The target is a pentatricopeptide repeat-containing protein from malvids.

Target sequence: MNISGCSVGLGVYVPILKAYGKEHRTAEATQLVMDISNSGLQLDSGSYDTLIEASMSCQDFQSAFTLFRDMRDTRVRDLKGSYLTIMTGLMENHRPELMAAYLDEVVEDPRVEVGTHDWNSIIHAFCKAGRLEDARRTFRRMVFLQFEPNGQTYLSLINGYVAAEKYFGGFS

Starting minibinder sequence: MSRRRRRRRRSSSSSEELWEEFLELLEILFKLLEQRKKSKKNGGKNSRKLTRKIKKIRKKLLKLIPELLEQ

Co-folded model of the target and the binder:
Amino acid sequence: MNISGCSVGLGVYVPILKAYGKEHRTAEATQLVMDISNSGLQLDSGSYDTLIEASMSCQDFQSAFTLFRDMRDTRVRDLKGSYLTIMTGLMENHRPELMAAYLDEVVEDPRVEVGTHDWNSIIHAFCKAGRLEDARRTFRRMVFLQFEPNGQTYLSLINGYVAAEKYFGGFS
Amino acid sequence: MSRRRRRRRRSSSSSEELWEEFLELLEILFKLLEQRKKSKKNGGKNSRKLTRKIKKIRKKLLKLIPELLEQ
């Protein structure tokens, strides 16, 4: 298939990425995303979001991150939708460690508009996983970066700690 | 090289003290929960005393929230 800048558009790539995701062909999905990035195609924010959503629906987080990094390297102004698509997908897949790493990567980009709610989501996800040290570490990180904790922040930590006793003594 | 920021015009040391108190109480809560879990495994001998301590720490944490939000 020739990736040309003529009217090929988004519709060609979405089914291919989904097929790669279903077949767990992560390397091929990543290569296709890199080819799109190197092709000179001018994608708008809607096109990026559609490709990111396709990658997330197949749990191909690597491709989603690559697409978002490419999107950030362009002059696209609207990053918020794609950011939320990734964060929501990571939360639904119980990957708080990826949420934390991803937030750290994008926290300084003003187009993302990171706020206290984003930190609360990560704290909540760690607490649900019984990973209390990581939840506390996330809290220290948000304070260090001068995000202001709110009532939900404090209640999530308290409730998460109380609820976590059921995880002591091991899952396996 | 690390430089000490001598331009501290407004200290938020009361905020930092309250955040540290909150985190300290969470650490105490964590240790009490671990001890209670271990006590239940050993026949539950100290469980009621630990439950009372856990309730006390939770009350302290909840009392701190309004103070933390006022800053």
């Amino acid at each position: 298939m020739n990736i040309s800048g003529c009217s090929v558009g988004l519709g060609v790539y979405v089914p291919i990425l989904k097929a790669y995701g279903k077949e767990h062909r992560t390397a091929e999905a990543t290569q296709l995303v890199m080819d799109i990035s190197n092709s000179g195609l001018q994608l708008d924010s809607g096109s990026y979001d559609t490709l990111i959503e396709a990658s997330m629906s197949c749990q191909d987080f690597q491709s989603a991150f690559t697409l978002f990094r490419d999107m950030r390297d362009t002059r696209v102004r609207d990053l918020k939708g794609s950011y939320l698509t990734i964060m929501t997908g990571l939360m639904e897949n119980h990957r708080p460690e990826l949420m934390a790493a991803y937030l750290d990567e994008v926290v300084e980009d003003p187009r993302v508009e990171v706020g206290t709610h984003d930190w609360n989501s990560i704290i909540h996800a760690f607490c649900k996983a019984g990973r209390l040290e990581d939840a506390r570490r996330t809290f220290r990180r948000m304070v260090f970066l001068q995000f202001e904790p709110n009532g939900q922040t404090y209640l999530s930590l308290i409730n998460g700690y109380v609820a976590a006793e059921k995880y002591f003594g091991g899952f396996s | 090289m690390s430089r000490r920021r001598r331009r501290r015009r407004r200290s938020s040391s009361s905020s930092e003290e309250l955040w540290e108190e909150f985190l300290e109480l969470l650490e105490i809560l964590f240790k009490l929960l671990e001890q209670r879990k271990k006590s239940k495994k050993n026949g539950g001998k100290n469980s009621r005393k630990l439950t009372r301590k856990i309730k006390k720490i939770r009350k302290k944490l909840l009392k701190l929230i309004p103070e933390l939000l006022e800053q």

All structures and binding outcomes here are computational predictions, not measurements.

The first step makes the binder replacements F22L, R58W and I65D, which together are computed to be strongly unfavorable. In the starting design, F22 in helix 1 lies against the target's Y154, L157 and I158. From helix 2, R58 meets target V162, and I65 meets Y154, L155 and I158. The variant has no reliable pose. Putting a charged aspartate against this hydrophobic patch may be costly, and the starting design remains the template.

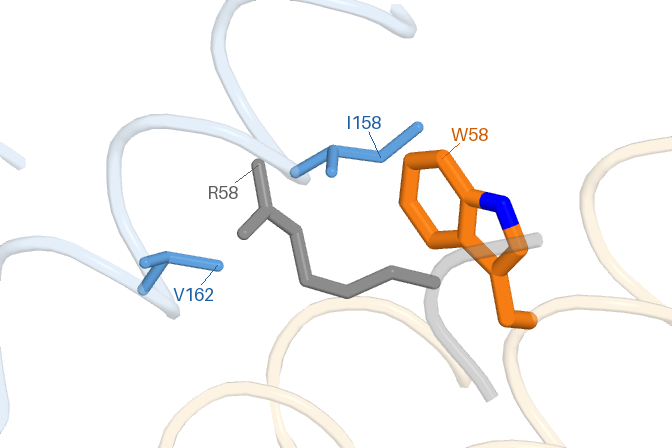
R58W is overlaid on the earlier pose near target I158 and V162, with the old side chain gray, the new one orange and target residues blue. In every panel, a dashed line is a polar contact in that particular model; the text follows the consensus of the predictions, so the two can differ.

Next come L26W, K40R and L68W, with a computed effect that is highly unfavorable. Binder L26 rests on target L157 and Y161, L68 rests on Y154, and K40 has no steady partner. No dependable complex emerges, perhaps because tryptophan needs more room than the leucine sites offer. The template is kept.

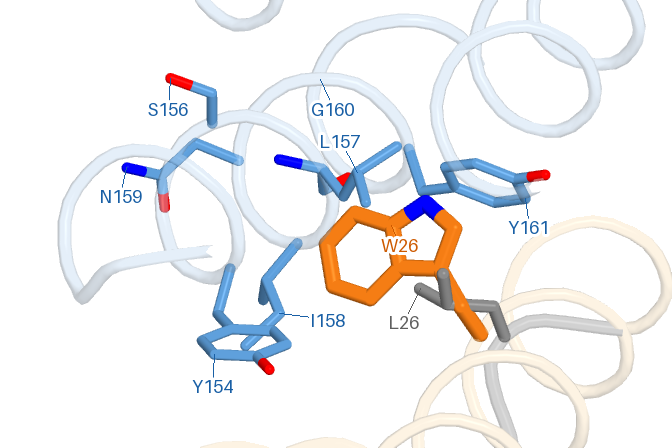
L26W is overlaid on the earlier pose near target Y154, L157, I158 and Y161.

The combination of E20K, L23P and L33V is computed to be very unfavorable. In helix 1, E20 forms a salt bridge with target R140, L23 lies against R136, F139 and R140, and L33 meets E165 and F168. The variant cannot be placed with confidence and is dropped. Charge reversal beside R140 and a helix-breaking proline are both plausible causes.

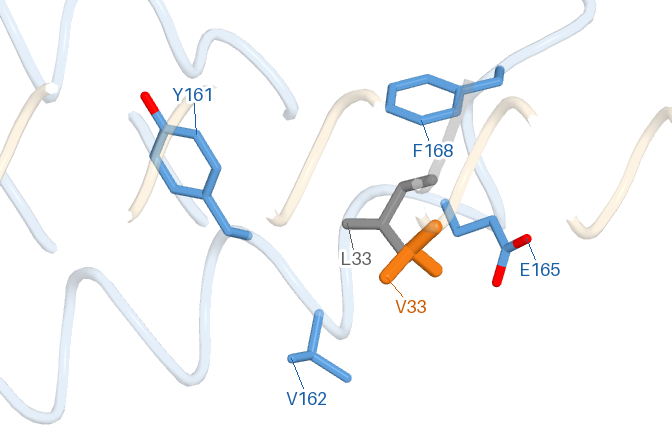
L33V is overlaid on the earlier pose near target Y161, V162, E165 and F168.

E34D, L68V and L69I are computed to be strongly unfavorable as a set. Binder E34 touches target F168, while L68 and L69, at the end of helix 2, cover Y154, N150 and G151. These conservative replacements leave no trustworthy pose and are discarded. Shorter or beta-branched side chains may fit less well, though the contacts do not settle the cause.

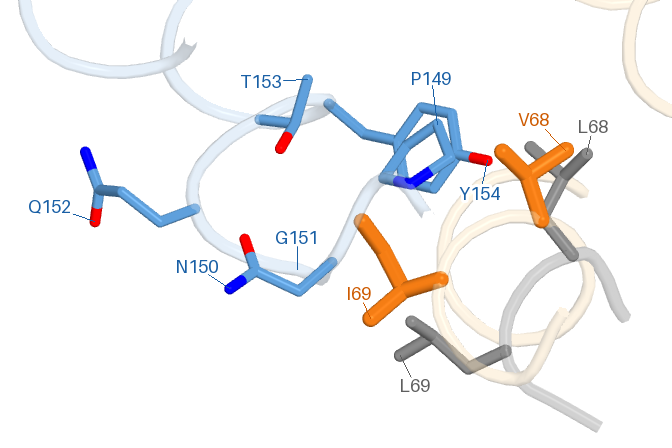
L69I and L68V are overlaid on the earlier pose near target N150, G151 and Y154.

The following step introduces R4M, W19I and L23D and is computed to be strongly favorable. Binder W19 had covered target V143, P149 and Y154, with a hydrogen bond to Y154. The smaller I19 sits against F139, V143 and P149. D23 gives up leucine's contact with F139 but forms a salt bridge and a backbone hydrogen bond with R136, and still touches R140. Loop position 4 has no steady contact before or after.

The pose shifts, bringing binder L26 to target R136, F30 to E133 and L62 to I158. An acid suits the two arginines, and the smaller residue at 19 may let the helix settle, but neither replacement is tested alone. All three enter the template.

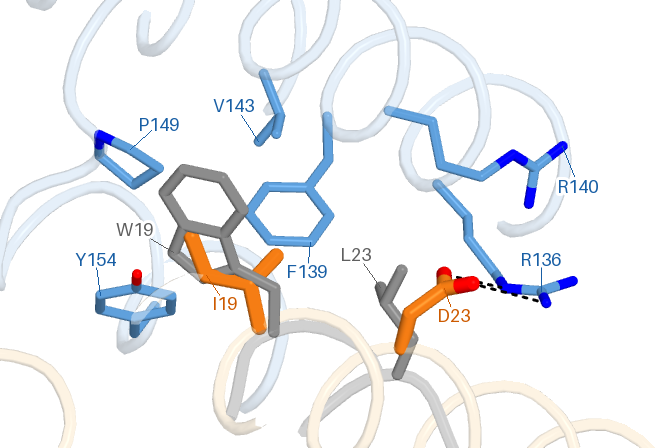
W19I and L23D are shown with target R136, F139, R140, V143, P149 and Y154.

With D23A, K37A and L69Q, the computed result is sharply unfavorable. Alanine cannot keep D23's salt bridge to target R136. Binder K37 had touched F168, and L69 had covered N150, G151 and Y154. There is no credible pose, possibly reflecting the lost charge pair or the polar glutamine, and the template stands.

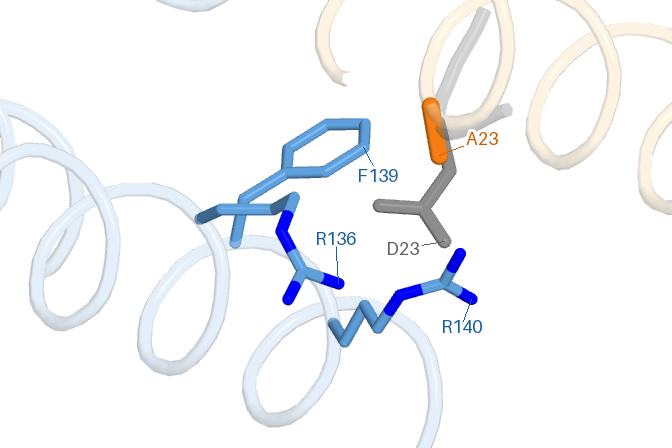
D23A is shown with target R136, F139 and R140.

The pair F22V and L68Q is computed to be highly unfavorable. In the template, F22 spans target F139, Y154, L157 and I158, and L68 also leans on Y154. Shrinking one and making the other polar probably weakens the packing around that tyrosine. The variant has no convincing binding mode and is set aside.

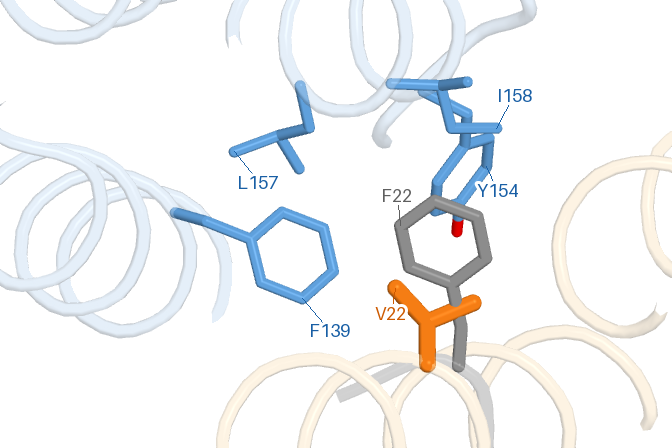
F22V is shown with target F139, Y154, L157 and I158.

F30K with R36K is computed to be about neutral. Binder F30 lies on target L132, E133 and Y161. Lysine loses L132, keeps the other two and forms a salt bridge with E133, although it approaches the like charge of R136. K36 preserves the salt bridge to target E165. The pose shifts and I19 loses target P149. Gains and losses may cancel, and the template is unchanged.

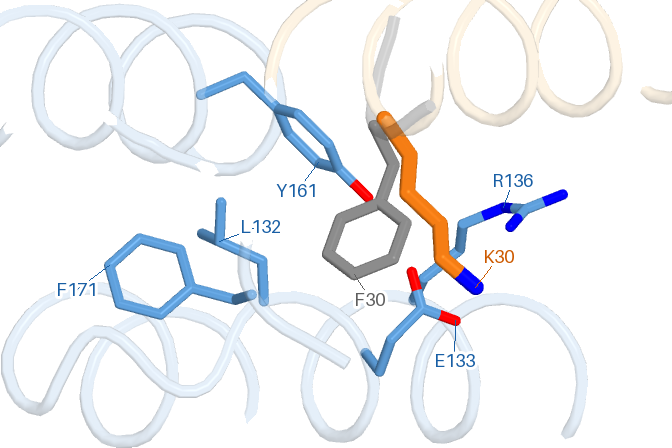
F30K is shown with target L132, E133, R136 and Y161.

The replacements F22I, L61F and L62F are computed to be very unfavorable. All three original side chains touch target I158, F22 from helix 1 and the leucines from helix 2. Removing one ring and adding two may disrupt their shared fit. No reliable pose is found, and none is retained.

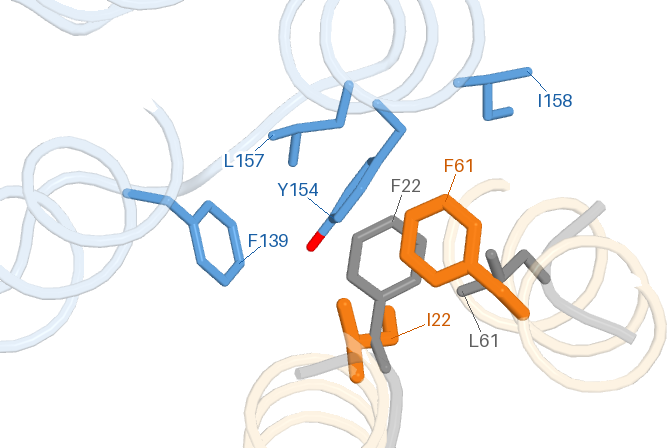
F22I and L61F are shown with target F139, Y154, L157 and I158.

S14R and S15Y, near the start of helix 1, are computed to be favorable. Neither serine had a steady target contact. R14 has none either, and Y15 only grazes target P149, while I19 loses F139 and P149. The contacts do not explain the gain. Both replacements join the template.

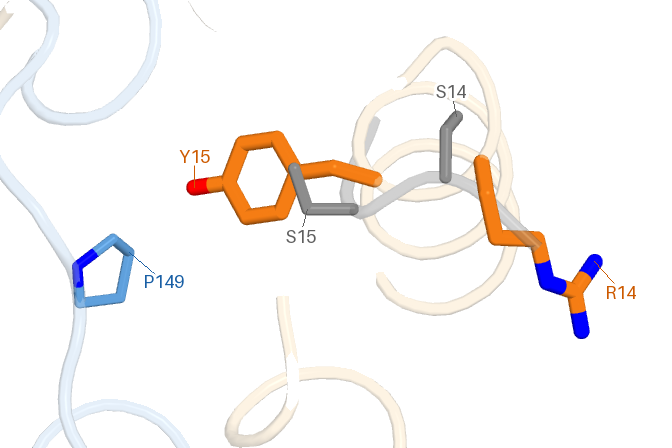
S15Y and S14R are shown with target P149.

Together, R7L, F30H and R36K are computed to make little difference. Binder loop residue 7 loses its contact with target E148. Histidine keeps all three of F30's partners, L132, E133 and Y161, and K36 again pairs with E165. A ring and a positive charge appear to be adequate substitutes here, but the template stays as it is.

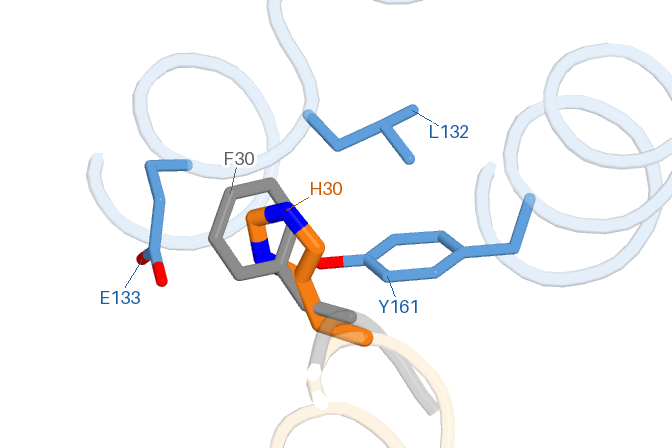
F30H is shown with target L132, E133 and Y161.

A step combining M4S, E27D and F30E is computed to be unfavorable. Binder position 4 loses its faint contact with target V114 and F147. D27 keeps the salt bridge to R136 but loses the packing against it. E30 retains Y161 and also pairs with R136, yet leaves L132 and sits close to the negative E133. That repulsion may contribute, since lysine and histidine were tolerated at 30. The variant is dropped.

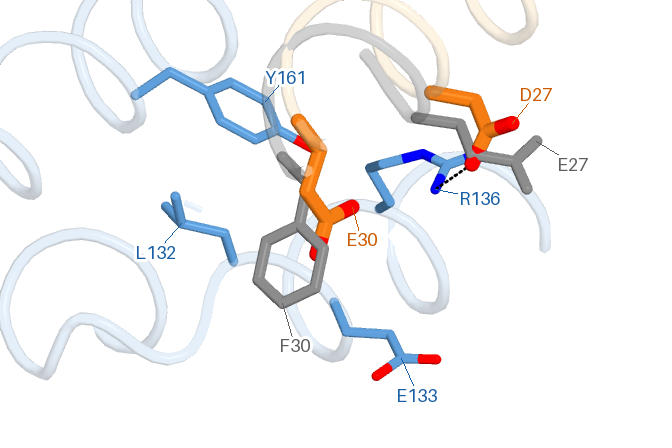
F30E and E27D are shown with target L132, E133, R136 and Y161.

For L33I and K37A, the computed effect is roughly neutral. Binder L33 touches target Y161 and E165. In a shifted pose, isoleucine meets V162, A164, E165 and F168 instead. A37 reaches E165 and F168, where this template's lysine has no steady contact. Elsewhere, binder E20 gains a salt bridge to R140 and F30 trades E133 for F168. The rearrangement is not adopted, but it suggests that K37A was not the main problem when tried alongside D23A and L69Q.

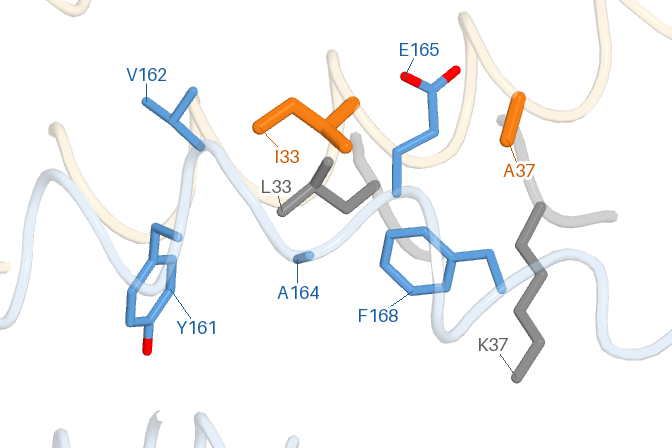
L33I and K37A are shown with target Y161, V162, A164, E165 and F168.

F22I, R36H and I54R are computed to be strongly unfavorable. The binder loses the ring that meets target F139, Y154 and I158, and mostly uncharged histidine replaces the arginine paired with E165. I54 had only brushed E165. No dependable pose results, so the template is kept. Every aliphatic replacement of F22 has gone this way, though always alongside other changes.

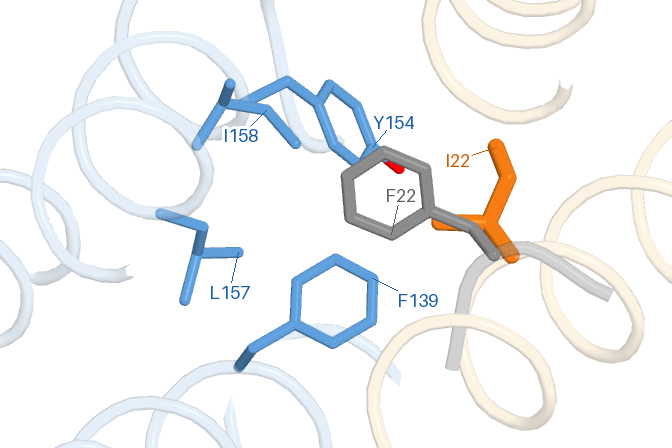
F22I is shown with target F139, Y154, L157 and I158.

F30K, now paired with Q71L, is computed to be essentially neutral. This time K30 keeps only target Y161, and the binder's last residue has no steady contact in either form. As the pose shifts, binder L33 and E34 gain target F168, while I65 loses I158. Position 30 seems not to require a ring. The template carries on unchanged.

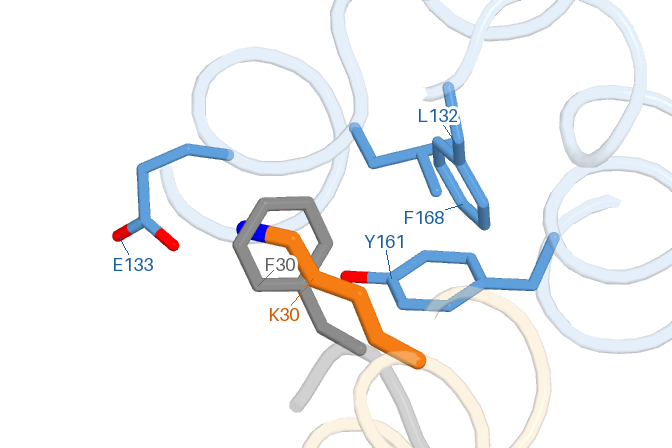
F30K is shown with target L132, E133, Y161 and F168.

Little change is computed for R3T, M4F and K40I. In the binder's loop, position 3 has no steady partner, while F4 turns methionine's glancing contacts into packing on target P110, E113 and V114. I40 loses lysine's hydrogen bond to the backbone of target F168 and merely skims F168 and G169. The two effects may offset each other, and nothing is carried forward.

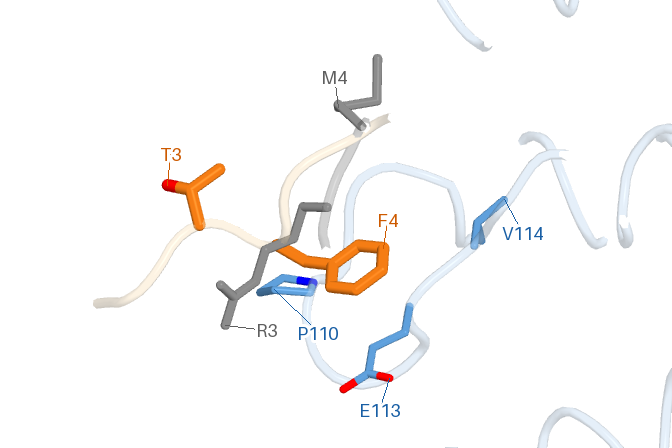
M4F and R3T are shown with target P110, E113 and V114, with the old binder overlaid on the new pose.

The set R7H, R36E and K40Y is computed to be unfavorable. Binder H7 loses target E148, Y40 loses the hydrogen bond to F168, and F30 loses Y161. E36 turns the salt bridge with E165 into a meeting of like charges. This reversal is the likeliest cause, since other replacements at 7 and 40 gave up the same interactions in neutral steps. The template is retained.

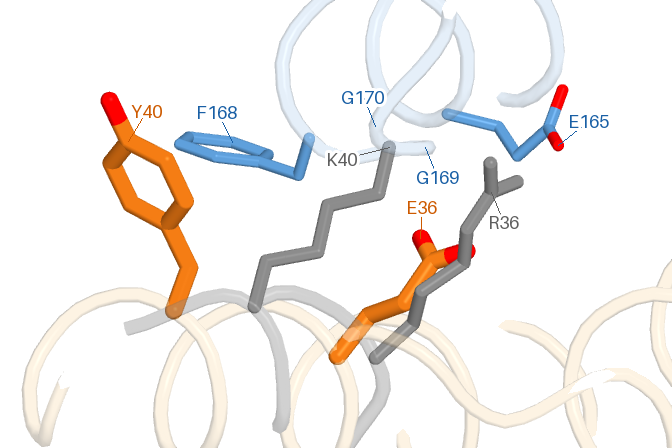
R36E and K40Y are shown with target E165, F168 and G169.

E27D with T51S is computed to be about neutral. Despite a shift in pose, D27 keeps both the packing and the salt bridge with target R136, while binder position 51 loses a marginal contact with E165. Either acid appears to serve at 27, which points toward the other replacements in the earlier step with F30E. Neither change is kept.

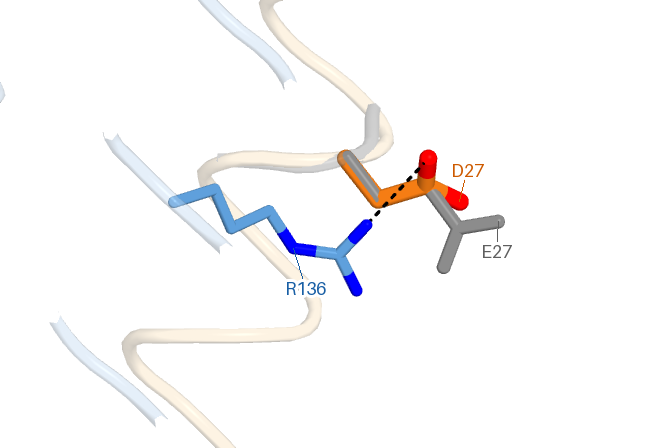
E27D is shown with target R136.

The best design is the template carrying R4M, S14R, S15Y, W19I and L23D. Its computed outcome is much more favorable than the start's, and its interface is predicted with confidence.

Final sequence: MSRMRRRRRRSSSRYEELIEEFDELLEILFKLLEQRKKSKKNGGKNSRKLTRKIKKIRKKLLKLIPELLEQ

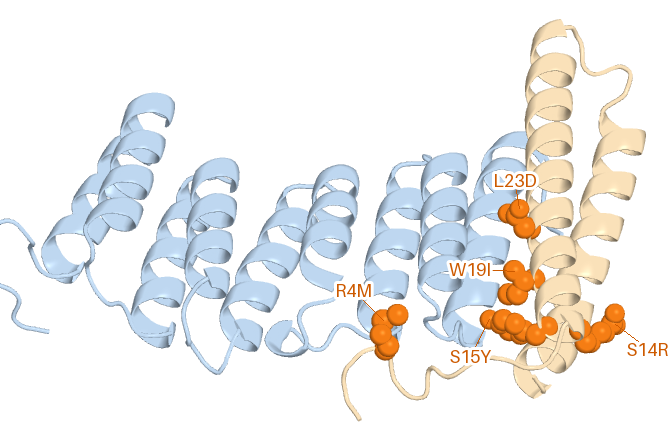
The final complex shows the target in pale blue and the binder in pale orange, with side chains that differ from the start as orange spheres.

For this target, the predictions favor a hydrophobic center flanked by matched charges, although every lesson comes from combined replacements. The center keeps binder F22, L26, L61, L62, I65, L68 and L69 around target Y154, L157 and I158, with I19 on V143 and L29 and L33 on Y161. On one flank, acids at binder 23 and 27 pair with target R136, and D23 also reaches R140. On the other, arginine or lysine at 36 pairs with E165. Position 30 accepts phenylalanine, histidine or lysine, and the template's R14 and Y15 are worth keeping although their benefit is unexplained.

The predictions argue against losing the ring at 22, adding bulk or polarity to the hydrophobic center, putting proline or alanine at 23, and placing an acid at 30 or 36 beside the target's glutamates.